The target is a PqqD family protein from Actinomycetes.

Target sequence: MTMPYKLGQQFKFTQTEGGGVLLDLTKGEYWQLNELGALLVDRLSGGGLPRDVVEELAAAYPDSADRVDGDVRRLLDQLMGIGAIDHE

Starting antibody Fv, numbered sequentially along each chain: VH: EVQLVQSGAEVKKPGDSLKISCKGSGYSSDDLSIGWVRQKPGKGLEWMGIILDIGSMIRYSPSSLGQVSISVDKSISTAYLQWSSLKASDTAMYYCARYGSDRYGFLIPYYIEYWGQGTLVTVSS VL: QSVLTQPPSVSAAPGQKVTISCSGSNSIIGGNFVSWYQQLPETAPKLLIYENNQRPSGIPDRFSGSKSGTSATLGITGLQTGDEADYYCGTWDISRNRGVFGTGTKVTVL

In silico complex, binder last:
């Protein structure tokens, strides 16, 4: 949660209305992100720390604040697992 | 109230073409992510594919790829499943499925929130 | 090959508890949400459990879900004759970007 990430070199992130798309240019595979996932990837790509994103999301969605840390950790693991993000 | 209403049962012969439909109502037209699930007689559920709202992106299971086509007409909130040449092994109940949007999740889709009533397709000579 | 394995059948008397397992590889259960669907005889499936352990509105709390490691479990307490149905687990396999269903479990009320 306290170290920076970078987008994998083979991936392209595109924001869309209400979300985003991750494209693996090597495999031609793609994944859709909802609005919260697109925000996370955008912030990480800009050098933001996961903890700061958790705080931002928890403040923006107080009714869901108790789930945000767990959801961000789960998505980070998934993004690492498909190679979409790496540690800097 | 969300509803998915499918076209009626079909009796066909091997080699026939077929297009079945799934009309949705009770939700925003911009939230249309429709999947298809088949159930062969006496068997379990088998995921076939999905059309995702963003960019009309389509994913197929390995067994469905090249065998069927999934499409949507957003102007009438209707999804389609289409065969160019049916086989006897295509005999099954076909369900359309609307995936839930999880406001707390970051990847779409996660689970099937609503199911159509099913369309029975029978293919026999 | 993505496979979610369930026992073919379970049975118990009314009022008792049954559990249904859903086993898979780490790549399809470990990091993924599990959902459960109930299919009553001659009907379409309906959502019973989502996000491993969440109940949609209208599902009584005698239905419960859990996940640990590469296994997910559906629990039904206070078994009723109306619970006699087929039950399927499901996941979205994120790395392969597609849906997967379990092999299905028939619950019989004795």

Every structure and binding effect described here is predicted by computation, and none is measured.

In what direction, if any, would heavy-chain I58->V with light-chain N97->R move binding? The backbone of I58 hydrogen-bonds to target Y30, while N97 bonds to target E29 and the Y30 backbone and rests against W31.

Prediction: Sharply downward, with no reliable pose. Arginine may be too long to reproduce asparagine's bonds, though either substitution could be responsible. The starting antibody remains the working design.

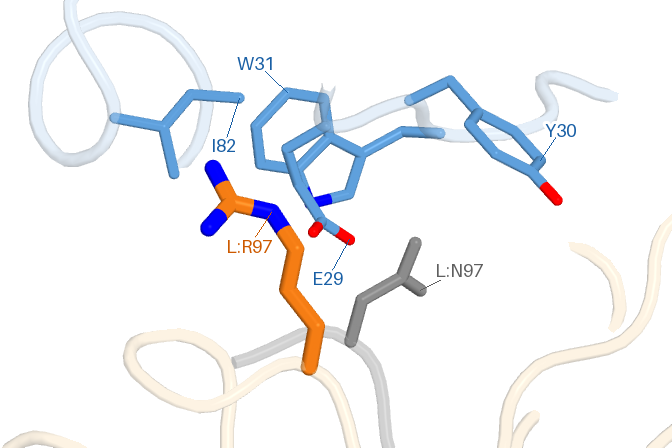
Light-chain N97->R is overlaid on the earlier pose, with the old side chain gray, the new one orange, and target E29, Y30, W31 and I82 blue. The close-ups each come from a single predicted structure, whose polar contacts are dashed; the text goes by what most predictions agree on, which may be fewer bonds.

Is a variant with heavy-chain R59->L and D102->H worse at binding than the working design? R59 forms a salt bridge with target E29, and the D102 backbone bonds to target N34.

Prediction: Yes, far worse, and its placement is uncertain. Leucine cannot form the salt bridge, a plausible cost that is not separated from the histidine's effect.

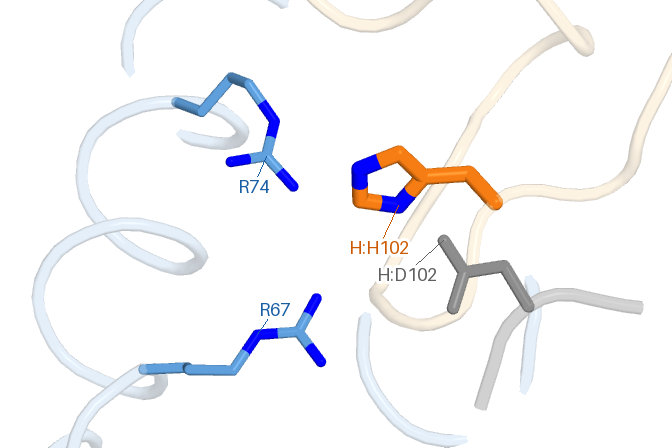
Heavy-chain D102->H appears with target R67 and R74.

In which direction does heavy-chain I58->T alone push binding? The isoleucine's contact is its backbone bond to target Y30.

Prediction: Downward, without a dependable pose. Threonine has the same backbone, so the isoleucine side chain may matter indirectly, by supporting its loop.

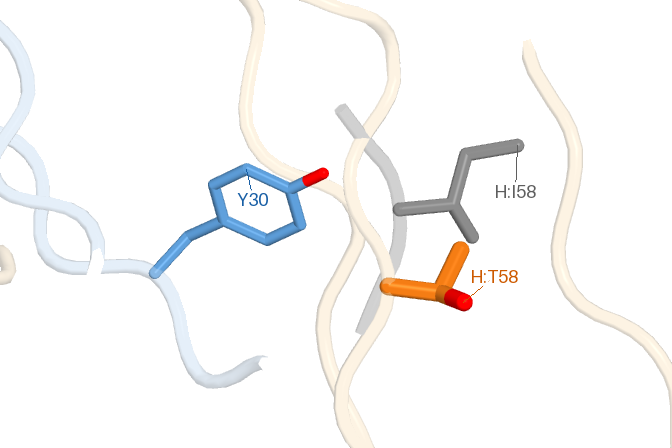
Heavy-chain I58->T appears with target Y30.

Does heavy-chain R59->Q with light-chain F33->Y make a better, worse or equivalent binder? R59 pairs with target E29, and F33 lies against target R74.

Prediction: A much worse binder, with no clear docking arrangement. Both variants that remove the charge of R59 fare badly, suggesting that the salt bridge matters, although each carries a second substitution.

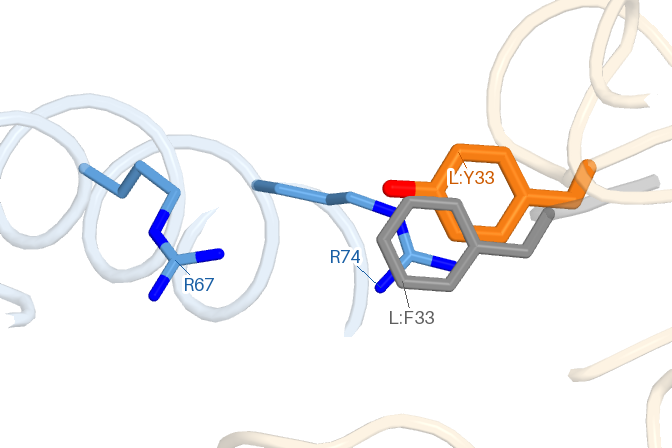
Light-chain F33->Y appears with target R67 and R74.

Are heavy-chain I54->V, Y104->R and G105->S, with light-chain S95->N, enhancing, neutral or detrimental to affinity? I54 contacts target T16 and Q32, while Y104 bonds to target S64 and lies along R67 and D71. G105 only grazes target N34 and R74, as S95 does target W31 and I82.

Prediction: Strongly detrimental. With four substitutions and no trustworthy pose, the cause cannot be assigned.

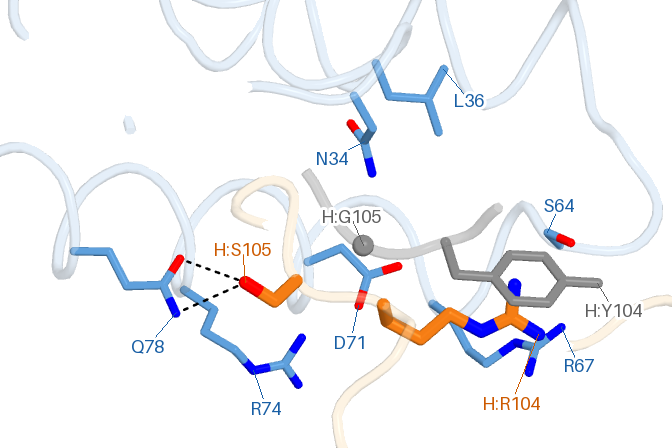
Heavy-chain Y104->R and G105->S appear with target N34, L36, S64, R67, D71, R74 and Q78.

In what direction, if any, would heavy-chain S101->I, Y104->R, L107->I and P109->E move binding? All lie in CDR-H3. S101 and P109 have no lasting contacts, Y104 meets target S64, R67 and D71, and L107 meets target L33, L75 and Q78.

Prediction: Upward, and this becomes the working design. I107 keeps leucine's contacts and adds target W31, while heavy-chain F106 reaches target L40. R104 brushes target N34, E109 brushes target Q78, and I101 has no steady partner. Heavy-chain L52, I58 and D102 lose contacts. Better hydrophobic fit may outweigh those losses, but no single substitution can be credited.

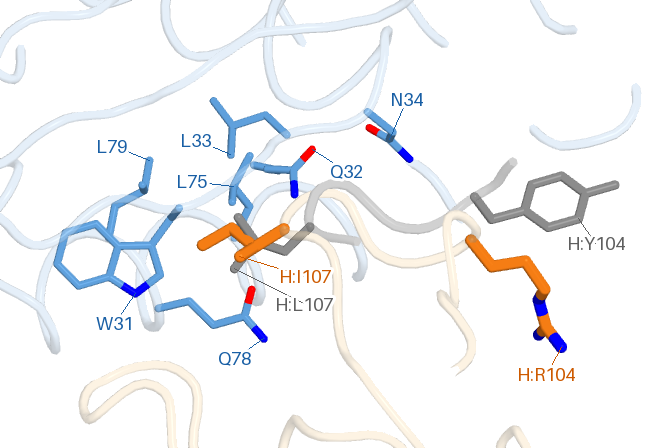
Heavy-chain L107->I and Y104->R appear with target W31, Q32, L33, N34, L75, Q78 and L79.

Does a variant with heavy-chain F106->Y and light-chain G31->N bind worse than the working design? F106 pairs backbones with target N34 and sits among L36, G37, L40, D71 and L75. The G31 backbone bonds to target Q78.

Prediction: No, better, and both substitutions are kept. The backbone bonds persist, as does the ring's packing except against target L40. Heavy-chain E109 gains a bond to target Q78 and light-chain F33 meets target R74, although heavy-chain R104 nears the likewise positive target R67. The benefit may come from neighbors settling against the helix.

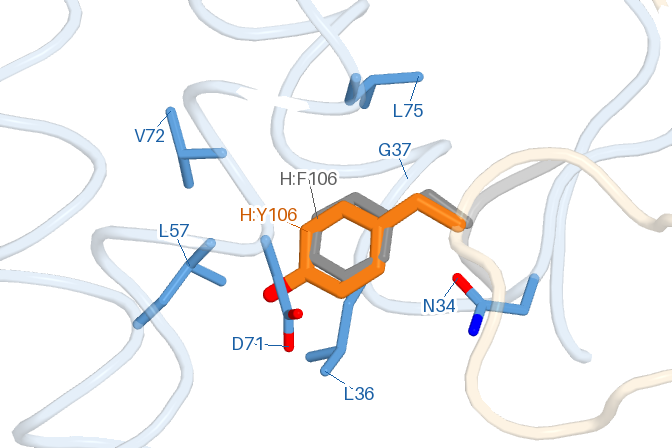
Heavy-chain F106->Y appears with target N34, L36, G37, L57, D71, V72 and L75.

In which direction do heavy-chain I54->S and light-chain N97->S push binding? I54 now bonds through its backbone to target Y30 and leans on Y30 and Q32. N97 bonds to the target Y30 backbone and contacts W31.

Prediction: Steeply downward, leaving the pose unresolved. Serine may be too short at either position to hold this target strand.

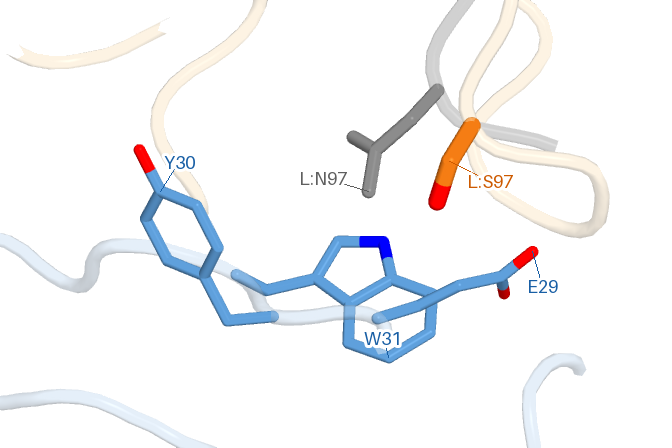
Light-chain N97->S appears with target E29, Y30 and W31.

Do light-chain I94->Y and N97->M give a better, worse or equivalent binder? I94 makes a backbone bond to target W31 and touches Q78, while N97 holds target Y30 and W31.

Prediction: A far worse binder that cannot be placed reliably. Tyrosine may crowd the site, and methionine lacks asparagine's hydrogen-bonding amide. Either could explain the loss.

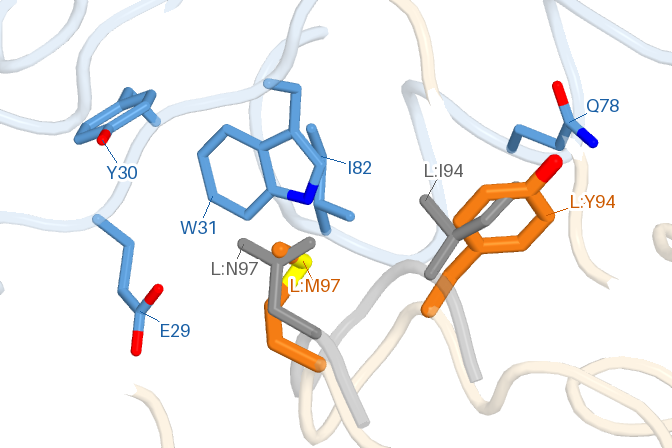
Light-chain N97->M and I94->Y are overlaid on the earlier pose with target E29, Y30, W31, Q78 and I82.

Is heavy-chain R103->S enhancing, neutral or detrimental to affinity? The arginine only skims target N34.

Prediction: Highly detrimental, with no convincing pose. So slight a contact does not explain the result; perhaps arginine helps shape CDR-H3.

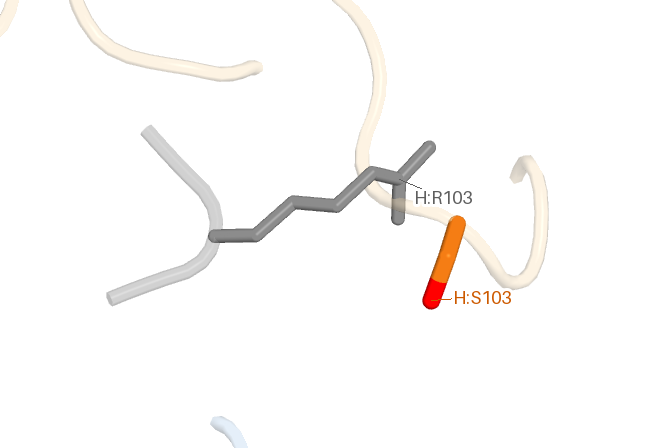
Heavy-chain R103->S is overlaid on the earlier pose, with no target residue close enough to draw.

In what direction, if any, would heavy-chain E109->R move binding? The glutamate now forms a salt bridge with target R74 and a hydrogen bond to Q78.

Prediction: Far downward. R109 retains the hydrogen bond, but the salt bridge disappears and light-chain F33 loses its contact with target R74. This lone charge reversal suggests that R74 favors an acidic partner here.

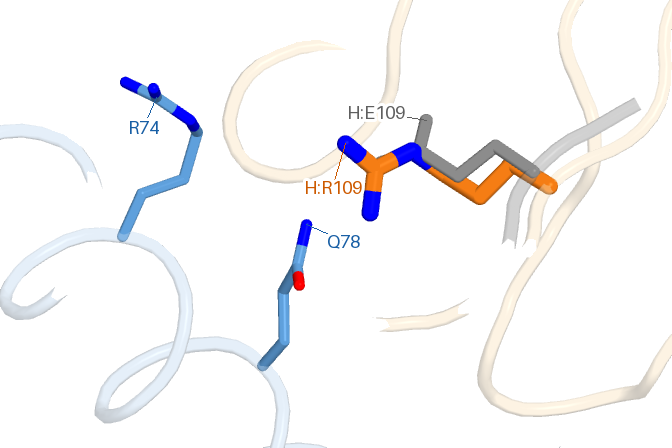
Heavy-chain E109->R appears with target R74 and Q78.

Is the heavy-chain G105->S variant worse at binding than the working design? The glycine backbone currently bonds to target N34.

Prediction: No, it is better, and serine is carried forward. The backbone bond remains, and heavy-chain I107 regains packing against target Q78. Serine may steady the loop by reducing its flexibility. The same substitution belongs to an earlier losing combination, so a group's result need not apply to each member.

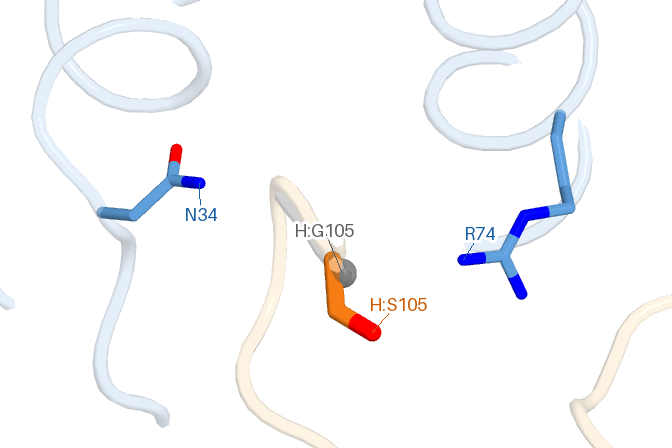
Heavy-chain G105->S appears with target N34 and R74.

In which direction do heavy-chain I54->A and light-chain I94->V push binding? By now I54 has no persistent contact, while I94 keeps its backbone bond to target W31 and its packing against Q78.

Prediction: Upward, and both join the working design. A54 remains without a steady partner, and V94 adds target I82 to the existing contacts. Heavy-chain M57 reaches target E29, and light-chain S95 reaches target G81. Smaller side chains may let the loops sit closer, though their separate contributions are unknown.

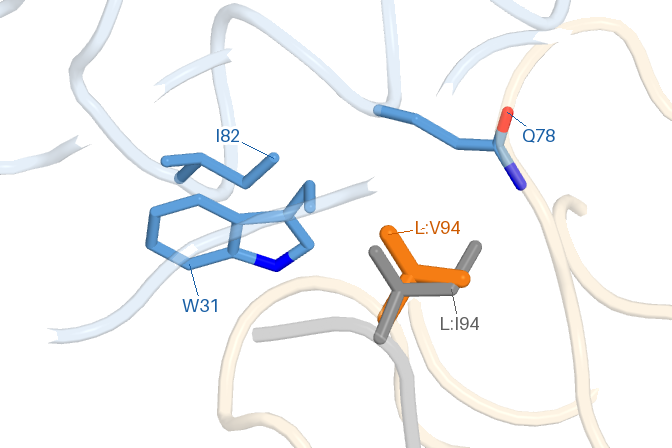
Light-chain I94->V appears with target W31, Q78 and I82.

Does light-chain R96->N make a better, worse or equivalent binder? The arginine has only a glancing contact with target E29.

Prediction: About equivalent, so R96 stays. Asparagine touches E29 just as lightly, suggesting that this charge contributes little.

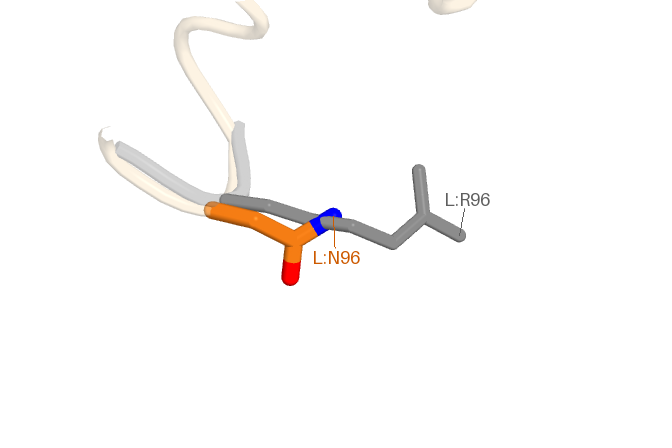
Light-chain R96->N appears with no target residue close enough to draw.

Are heavy-chain Y106->D and light-chain S95->A enhancing, neutral or detrimental to affinity? Y106 pairs backbones with target N34 and nestles among L36, G37, L57, D71, V72 and L75. S95 rests on target G81.

Prediction: Severely detrimental, with no secure pose. Aspartate would leave a largely hydrophobic pocket underfilled and bring negative charge near target D71. That is the likelier cause, though the alanine may contribute.

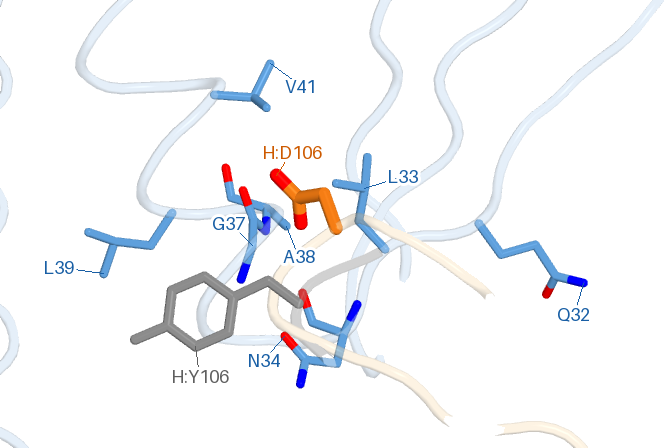
Heavy-chain Y106->D is overlaid on the earlier pose with target Q32, L33, N34, G37, A38, L39 and V41.

In what direction, if any, would heavy-chain R103->Y, R104->L, S105->V and I108->N move binding? The R103 and S105 backbones bond to target N34, and S105 also bonds to target R74. R104 sits near target R67, while I108 pairs backbones with target Q32 and packs against it.

Prediction: Sharply downward. Y103 loses its contact, L104 grazes target R67, V105 keeps only the backbone bond, and N108 preserves both interactions. Heavy-chain M57 and light-chain N97 let go of target E29, and light-chain V94 leaves target I82. These scattered losses suggest a shift across the interface.

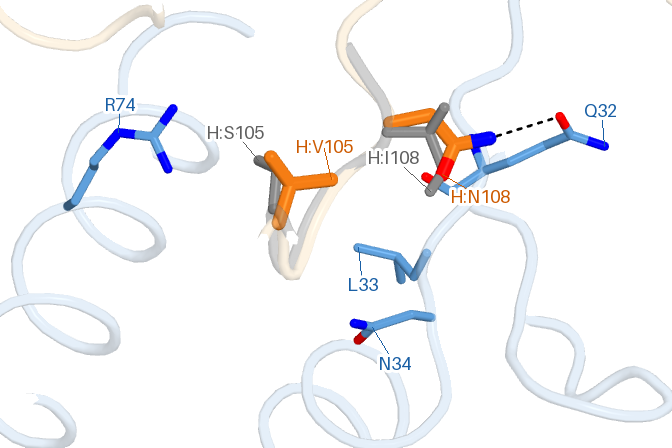
Heavy-chain I108->N and S105->V appear with target Q32, L33, N34 and R74.

Is the heavy-chain R104->Q variant worse at binding than the working design? R104 places its positive charge near that of target R67.

Prediction: No, they are comparable, and R104 stays. Glutamine removes the like-charge pairing and lightly touches target N34. Any repulsion was probably minor.

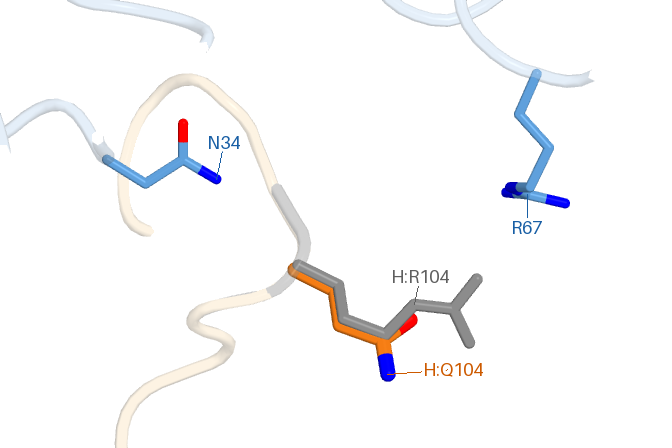
Heavy-chain R104->Q appears with target N34 and R67.

In which direction do heavy-chain S105->F and light-chain V94->L push binding? S105 bonds to target N34 and R74, while V94 bonds to target W31 and contacts Q78 and I82.

Prediction: Downward. L94 keeps valine's contacts, but F105 retains only the backbone bond to target N34. Heavy-chain R104 leaves target R67 and gains a backbone bond to N34, heavy-chain I107 loses target Q78, and light-chain S95 loses target G81. The missing hydroxyl or the added bulk could be responsible.

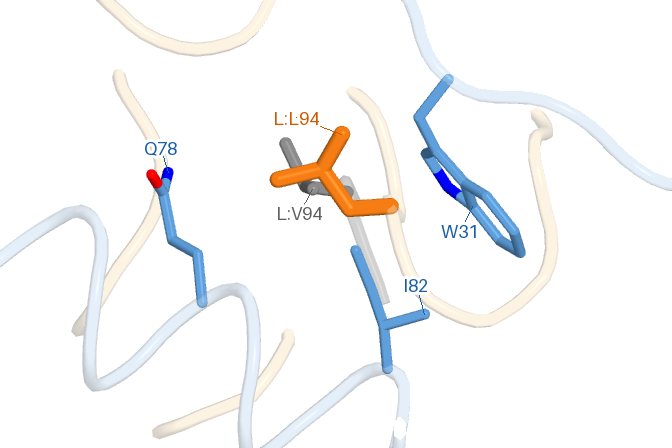
Light-chain V94->L appears with target W31, Q78 and I82.

The best design overall carries heavy-chain I54->A, S101->I, Y104->R, G105->S, F106->Y, L107->I and P109->E, with light-chain G31->N and I94->V. It is predicted to bind far better than the starting antibody, with a confidently modelled interface.

Final sequence: VH: EVQLVQSGAEVKKPGDSLKISCKGSGYSSDDLSIGWVRQKPGKGLEWMGIILDAGSMIRYSPSSLGQVSISVDKSISTAYLQWSSLKASDTAMYYCARYGIDRRSYIIEYYIEYWGQGTLVTVSS VL: QSVLTQPPSVSAAPGQKVTISCSGSNSIIGNNFVSWYQQLPETAPKLLIYENNQRPSGIPDRFSGSKSGTSATLGITGLQTGDEADYYCGTWDVSRNRGVFGTGTKVTVL

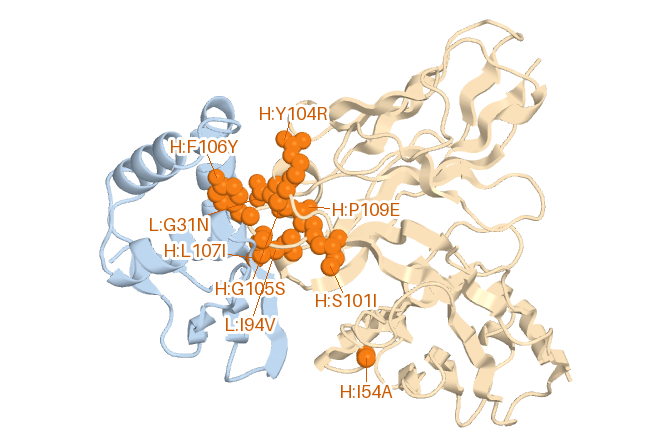
The whole final complex shows the target in pale blue, the binder in pale orange, and side chains that differ from the start as orange spheres.

What, then, does this target want from a binder? The predictions favor a CDR-H3 whose backbone pairs with target Q32 and N34. They place an aromatic ring at heavy-chain 106, in the pocket between the target's helices, and a branched hydrophobic residue at heavy-chain 107 against target W31, L33 and L75. Facing target R74, they prefer a small serine at heavy-chain 105 and an acidic residue at heavy-chain 109.

On evidence from combined substitutions, they also favor heavy-chain R59 opposite target E29, light-chain N97 along target E29 to W31, and a compact valine at light-chain 94 beside target Q78 and I82. Heavy-chain 104 and light-chain 96 each tolerate a neutral amide.

The predictions argue against positive charge at heavy-chain 109 and, less directly, against aspartate at heavy-chain 106 or extra bulk at heavy-chain 105 and light-chain 94. They also discourage small polar replacements for heavy-chain I58 and R103, whose side chains seem to matter more than their contacts suggest.